Review of a minibinder against an anti-sigma factor antagonist

The binder covered a mostly helical surface of its target, an anti-sigma factor antagonist from a Solirubrobacterales bacterium, where exposed leucines and valines lay among polar and charged side chains. All structures and binding effects described here were computed, not measured.

Target sequence: MITILPVSTELSINRSDDDRGVVLALSGELDVVSAPQLEQCLKEVLAQPDARVLLDLNGLRFVDSAGVSVLIKAKKDAEASGRAVVLRRPTEQLHRVFSLLGLADWLVYED

Starting binder, 64 residues: MLKEEIIEYAKKTDDIREILGTALILNQGFYELKEAGKDEERAKILFELSDELFKIYNEKAKQQ

Computed backbone of the complex, before any changes:
Amino acid sequence: MITILPVSTELSINRSDDDRGVVLALSGELDVVSAPQLEQCLKEVLAQPDARVLLDLNGLRFVDSAGVSVLIKAKKDAEASGRAVVLRRPTEQLHRVFSLLGLADWLVYED
Amino acid sequence: MLKEEIIEYAKKTDDIREILGTALILNQGFYELKEAGKDEERAKILFELSDELFKIYNEKAKQQ
Repeated sequence: MITILPVSTELSINRSDDDRGVVLALSGELDVVSAPQLEQCLKEVLAQPDARVLLDLNGLRFVDSAGVSVLIKAKKDAEASGRAVVLRRPTEQLHRVFSLLGLADWLVYED
Repeated sequence: MLKEEIIEYAKKTDDIREILGTALILNQGFYELKEAGKDEERAKILFELSDELFKIYNEKAKQQ
């Protein structure tokens, strides 16, 4: 029996630029399996001298604690180099969860 | 109350993976606060909410 199944690509990251910096649009699932993909993308982006990294969460269908950890680390790394990480369009539920965790004031949001 | 809004949404949604993801996030937040020995009131809220969400998730998973 020959089984040729694609490994599930649970996260899609689309990079674009606007007049303030890099935009990363996230789609799919951000979990322990896909988190390294985002970490690597952020490492490459943060190596550039851009002023801002915007993470657009509109397409995320799933996020767990590993995913949240990557977002927190990205903000800490960017702040260490004098840059901003901004979130856009989390689901209402995810925003409530961030608020309950005490992260709402620390994570910057943009519409 | 954020706790009640999170529960209400979880009871209405058909996206059971979102319920699980939320429960896992809150559970980890609880353990981080407990390990740090800080904010016991928030830690209790996180634990109770994560427990409730796991129950909702389990019930919906049996029926889907």

At the start, the binder's first helix lay against target Q93, R96 and V97. Its second helix ran along target F62 to V68, and its third reached target L100 and L101. Each round made changes to the baseline, meaning the best binder up to that point.

Round 1. I6R, G21F and I25T were made together. Binder I6 had contacted target Q93, R96 and V97, G21 had grazed target F62 to D64, and I25 had rested on target V63, D64, V68 and V97. The binder ended up with far worse predicted binding, and the changes were dropped. No reliable pose emerged. Losing hydrophobic isoleucines or crowding the target loop with a ring could each have been responsible.

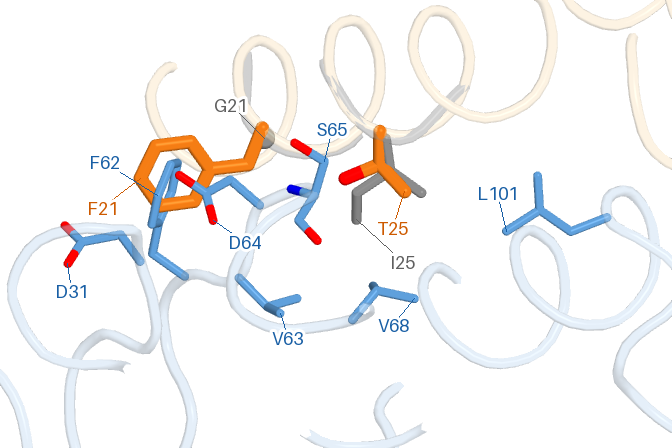
I25T and G21F laid onto the earlier pose near target F62, D64 and V68, with old side chains gray, new ones orange and target residues blue. The close-ups each come from a single predicted structure, whose polar contacts are dashed; some don't hold up in repeat predictions, and the text doesn't count them.

Round 2. L24N and Q28D altered the second helix, where L24 had brushed target D64 and S65, and Q28 had leaned on S65. With the pair adopted, the target was predicted to be held more weakly, so the baseline stayed. Binder D28 formed a hydrogen bond to S65, but I6 lost its backbone hydrogen bond to target Q93, which may have outweighed the gain.

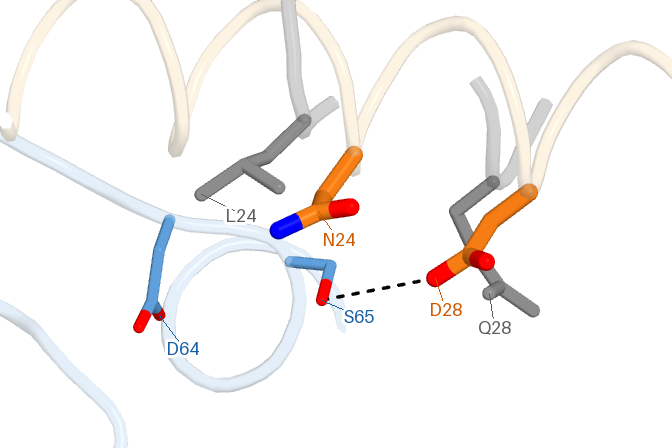
Q28D and L24N beside target D64 and S65.

Round 3. E5D, I6V and Y9S shortened side chains on the first helix. E5 had formed a salt bridge with target R96, I6 had contacted target Q93, R96 and V97, and Y9 had lain against Q93. Once these changes were made, the binder was expected to bind far worse, and they were discarded. It could not be placed reliably, perhaps because the shorter side chains no longer reached the target helix.

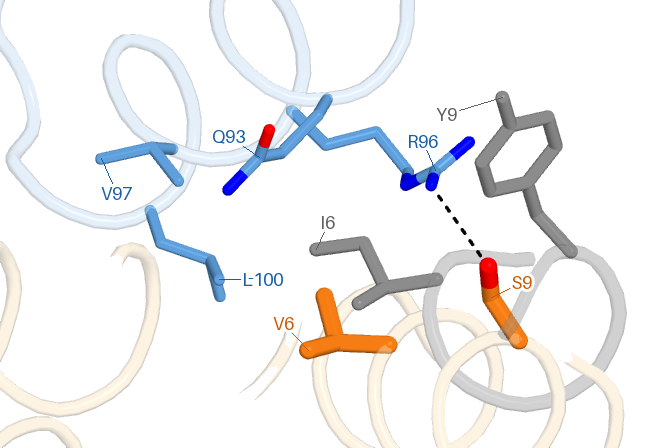
I6V and Y9S near target Q93, R96 and V97.

Round 4. E18N and L24N replaced residues in light contact, E18 with target T91 and Q93, and L24 with target D64 and S65. With both in place, predicted binding fell, and neither was kept. The asparagines only skimmed the target. Binder R17 gained a salt bridge to target D31, but L2 came off target S99 and I6 off Q93, suggesting a looser hold near the binder's N-terminus.

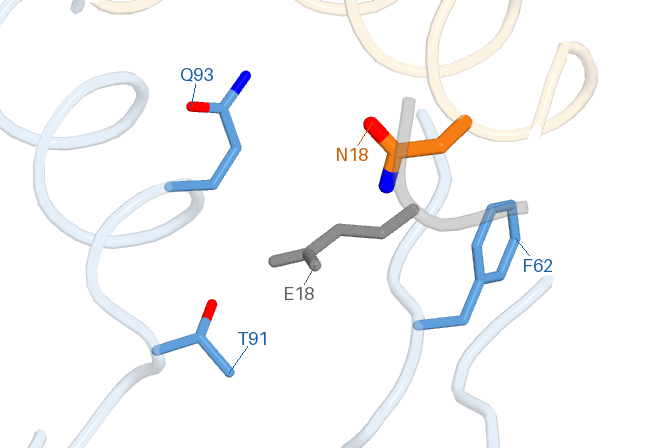
E18N near target F62, T91 and Q93.

Round 5. G21A, L24N and E32F all fell on the second helix. G21 had grazed target F62 to D64, L24 had brushed D64 and S65, and E32 had lacked a steady partner. When they were introduced, the modelled complex was tighter, and this became the baseline. Binder A21 settled against F62 and D64, while N24 and F32 made no lasting contact, and I25 traded target V63 and V97 for S65. Alanine plausibly filled a small gap and steadied the helix, though its effect was not isolated.

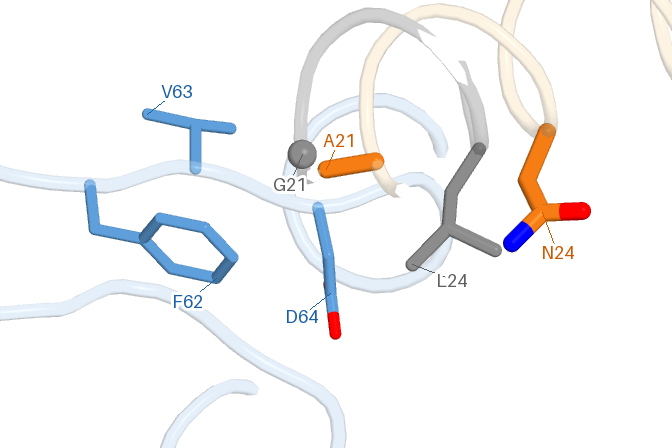
G21A and L24N near target F62, V63 and D64.

Round 6. L46K put a charge on the third helix, where the leucine had rested against target L100 and L101. The computed verdict for binding was severe impairment, so L46 stayed. No dependable pose was found. Lysine probably paid a high price for shedding water beside those leucines.

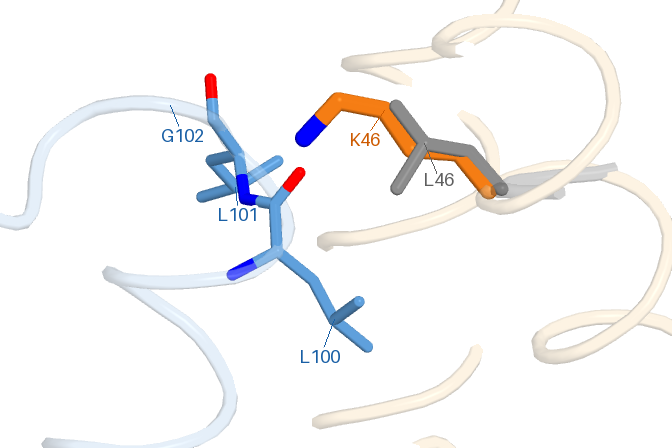
L46K laid onto the earlier pose beside target L100, L101 and G102.

Round 7. K38Q changed a binder loop residue that had no persistent target contact. The binder ended up with about the same predicted binding, and the baseline kept K38. Glutamine found no partner either, which likely explained the indifference.

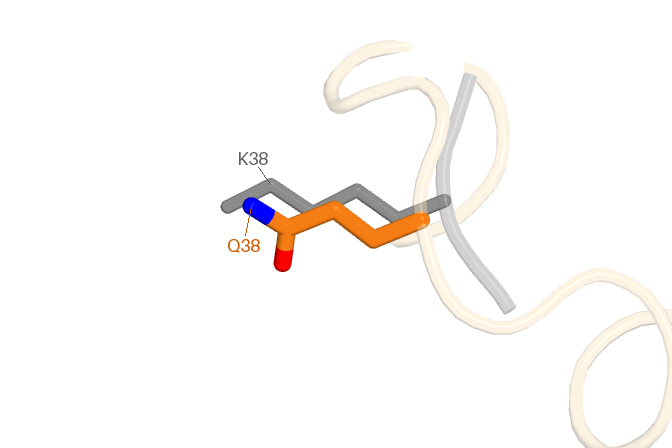
K38Q, with no target residue close enough to be drawn.

Round 8. Q28D and R42E added acidic side chains. Q28 had lightly touched target S65 and S69, and R42 had hydrogen-bonded to the backbone of target L100. With these adopted, the target was predicted to be held more tightly, and both were carried forward. D28 hydrogen-bonded to S65, E42 made no steady contact, and the pose shifted. Target R96 left binder L2 and E5 for Y9 and a salt bridge with E18, which also met target Q93. Since Q28D had been part of a weaker design in round 2, the gain may have depended on this rearrangement.

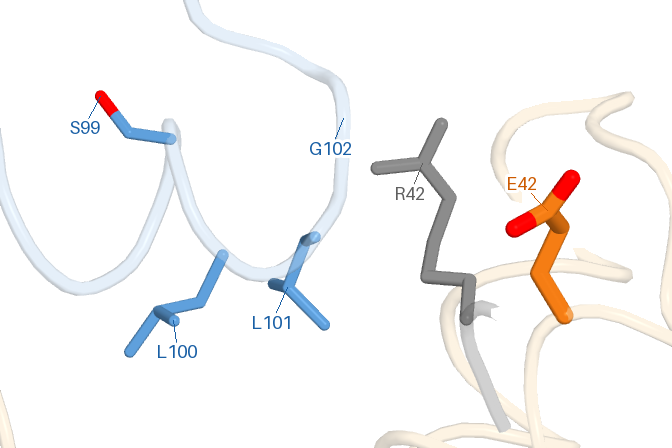
R42E near target S99, L100 and L101.

Round 9. E18H, Y31F and L33Q came next. E18 had contacted target Q93 and paired with R96, Y31 had hydrogen-bonded to target S69, and L33 had skimmed target L101. Once these were made, the binder was expected to bind far worse, and none was retained. H18 turned to target F62 and the R61 backbone, F31 lost contact, and Q33 bonded to the L101 backbone. R96 returned to binder E5, so the new backbone bonds apparently could not replace the previous polar network.

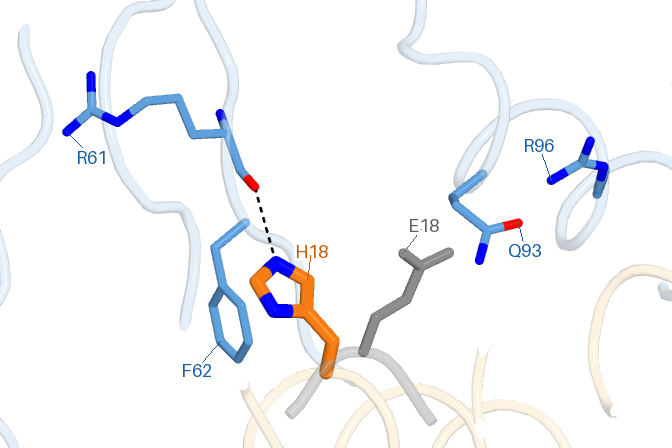
E18H among target R61, F62, Q93 and R96.

Round 10. F32M, A36V and L46D were combined. By now F32 lay across target S65, V68, S69, I72 and L101, A36 sat against target L103 and W106, and L46 only grazed target L100 and L101. With the changes in place, predicted binding fell, and the baseline stood. M32 kept all but L101, V36 moved to target I72 and K76, and D46 had no steady partner. Reduced hydrophobic contact was a likely cause.

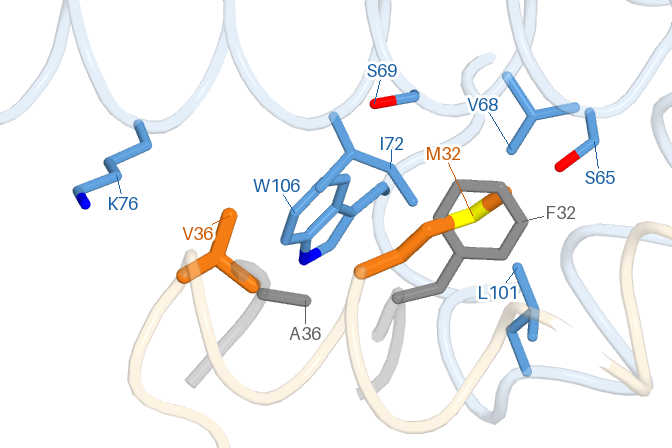
F32M and A36V near target V68, I72, K76, L101 and W106.

Round 11. L26F and D28E enlarged side chains on the second helix, where L26 had rested on target L100 and D28 had bonded to target S65. When they were introduced, the modelled complex was far weaker, and they were set aside. No trustworthy pose remained. The ring may have been too bulky, or the glutamate too long for the serine bond.

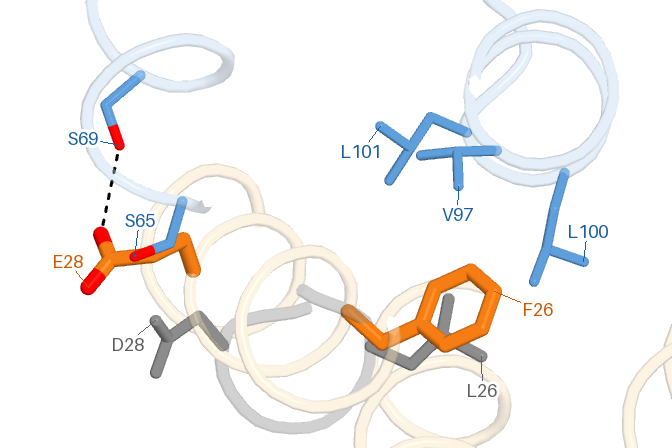
L26F and D28E laid onto the earlier pose near target S65, V97 and L100.

Round 12. L46Q placed a neutral polar group where leucine had lightly touched target L100 and L101. The computed verdict for binding was a large impairment, and leucine was kept. Q46 contacted both leucines and bonded to the L100 backbone, but binder E18 lost target Q93 and R96, and R96 went back to binder E5. Taken with the lysine and aspartate variants, this suggested that a hydrophobic residue here supported the binder's fold or seating.

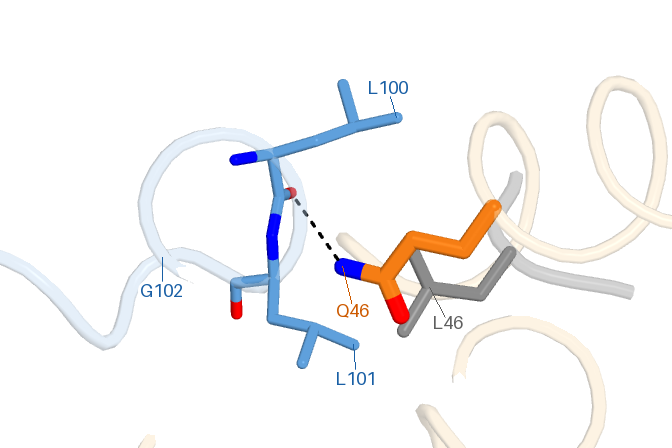
L46Q beside target L100, L101 and G102.

Round 13. L2T changed the binder's N-terminal loop, where leucine had lain against target S99 and L100. The binder ended up with better predicted binding, and this became the baseline. T2 only brushed L100 and binder L49 lost contact with it, but binder M1 now rested on target R96 and made a backbone hydrogen bond to S99. The smaller residue probably let the chain end settle against the target.

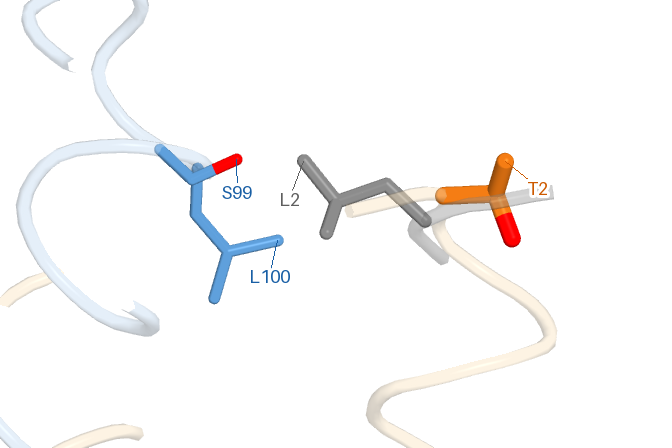
L2T beside target S99 and L100.

Round 14. R17E reversed the charge of a residue that had formed a salt bridge with target E29 and leaned on target F62. With it adopted, the target was predicted to be held more weakly, so R17 remained. E17 lost the bridge and scarcely reached F62, consistent with repulsion from E29 and a shorter side chain.

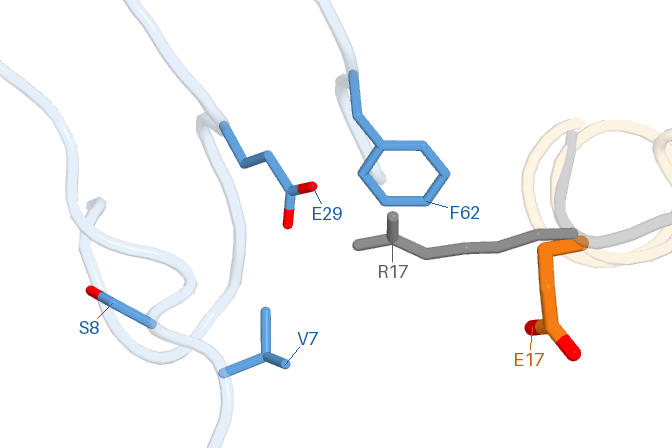
R17E near target E29 and F62.

Round 15. Y9F removed the hydroxyl from a tyrosine that had both lain against target R96 and hydrogen-bonded to it. Once this was made, the binder was expected to bind about equally well, and the baseline kept Y9. F9 preserved the packing without the bond, implying that the hydroxyl added little.

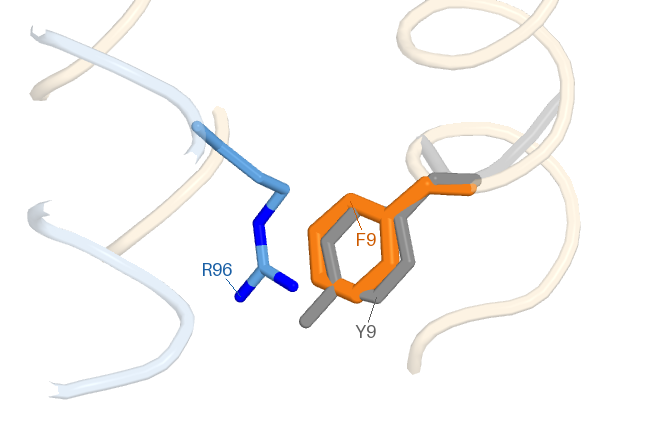
Y9F beside target R96.

Round 16. I6V and E35K were paired. I6 had contacted target L100, and E35 had lain against target I72 and K73. With both in place, predicted binding fell, and they were dropped. Those contacts survived and K35 also reached target S69, but binder D28 lost its bond to target S65. That loss, or a positive charge beside K73, may have been the cost.

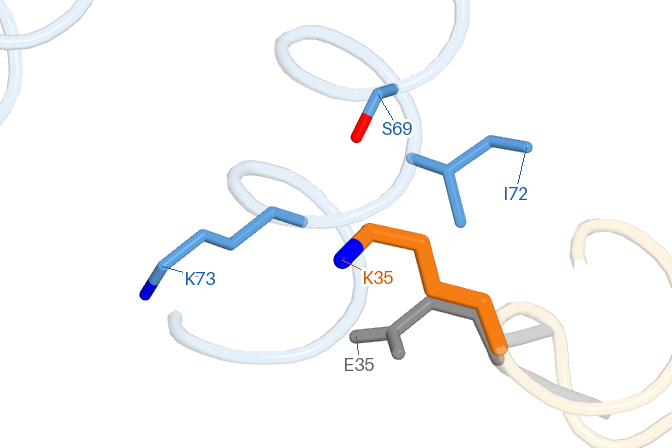
E35K near target S69, I72 and K73.

Round 17. Y9H and F32V replaced aromatic residues. Y9 had engaged target R96, and F32 had covered target S65, V68, S69, I72 and L101. When they were introduced, the modelled complex was far weaker, leaving the baseline unchanged. H9 kept both packing and hydrogen bonding, whereas V32 merely grazed I72 and binder A36 came off target W106. The contacts pointed to position 32 as the likelier cause.

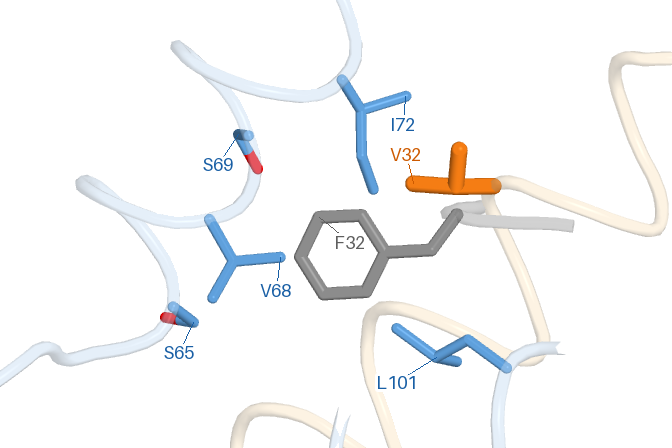
F32V facing target S65, V68, S69, I72 and L101.

Round 18. R17K and F32T altered the arginine that had met target E29 and F62, and the ring that had covered the patch around target V68 and I72. The computed verdict for binding was severe impairment, and neither was kept. K17 made no steady contact despite its charge, T32 reached only I72, and binder E35 lost target I72 and K73. Both replacements probably lacked the necessary reach or shape.

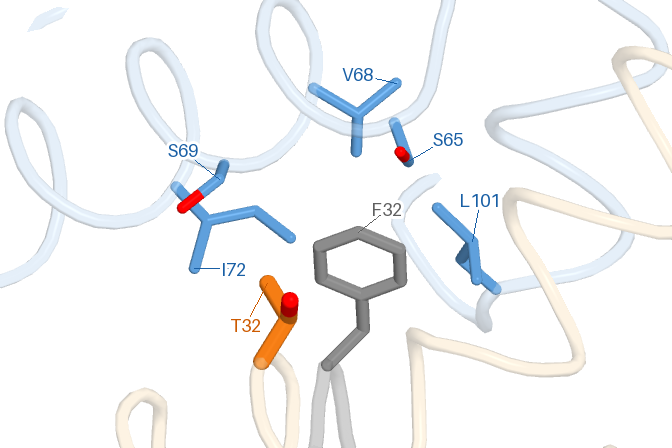
F32T near target V68, I72 and L101.

Round 19. E18T and E35D shortened glutamates on the second helix. E18 had met target Q93 and R96, and E35 had rested on target I72 and K73. The binder ended up with worse predicted binding, and the baseline held. T18 kept Q93 but lost the R96 salt bridge, D35 only skimmed target I72 and K76, and binder Y9 lost its hydrogen bond to R96. Charge at 18, length at 35, or both seemed to matter.

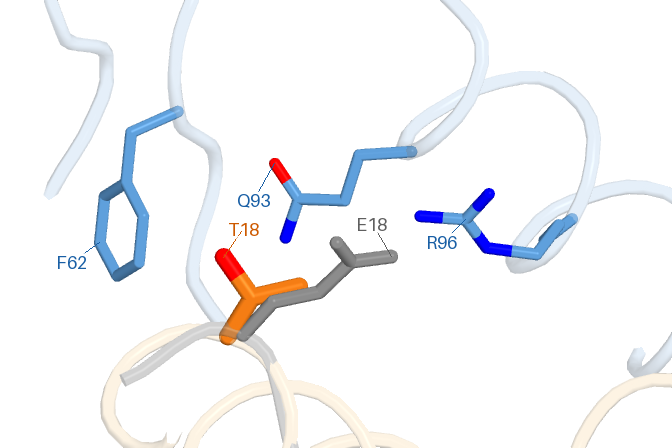
E18T near target F62, Q93 and R96.

The best design was the baseline from round 13, carrying L2T, G21A, L24N, Q28D, E32F and R42E. It was predicted to bind far better than the start, with a confidently modelled interface.

Final binder: MTKEEIIEYAKKTDDIREILATANILNDGFYFLKEAGKDEEEAKILFELSDELFKIYNEKAKQQ

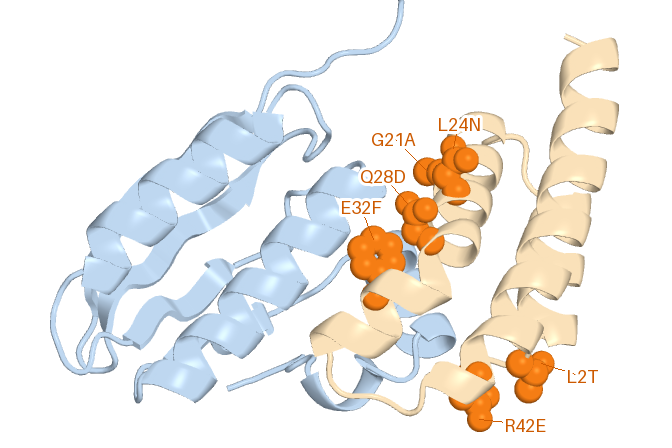
The whole final complex, with the target pale blue, the binder pale orange and side chains that differ from the start as orange spheres.

The predictions favored an interface carried by the binder's second helix. Its nonpolar face had a small A21 against target F62, I25 on target V68 and V97, L26 on target L100, a large aromatic F32 across target V68, I72 and L101, and a small A36 against target L103 and W106. Around these, binder R17 paired with target E29, E18 with target R96 and D28 with target S65, while a long acidic E35 lay beside target K73. Many of these preferences came from combined changes and remained tentative.

Single changes gave firmer predicted support for arginine over glutamate at binder position 17, threonine over leucine at 2, and leucine at 46, while either tyrosine or phenylalanine served at 9. The predictions argued against polar or charged residues at 46, small branched ones at 32, and changes that broke the salt bridge between binder E18 and target R96, even when they added hydrogen bonds elsewhere.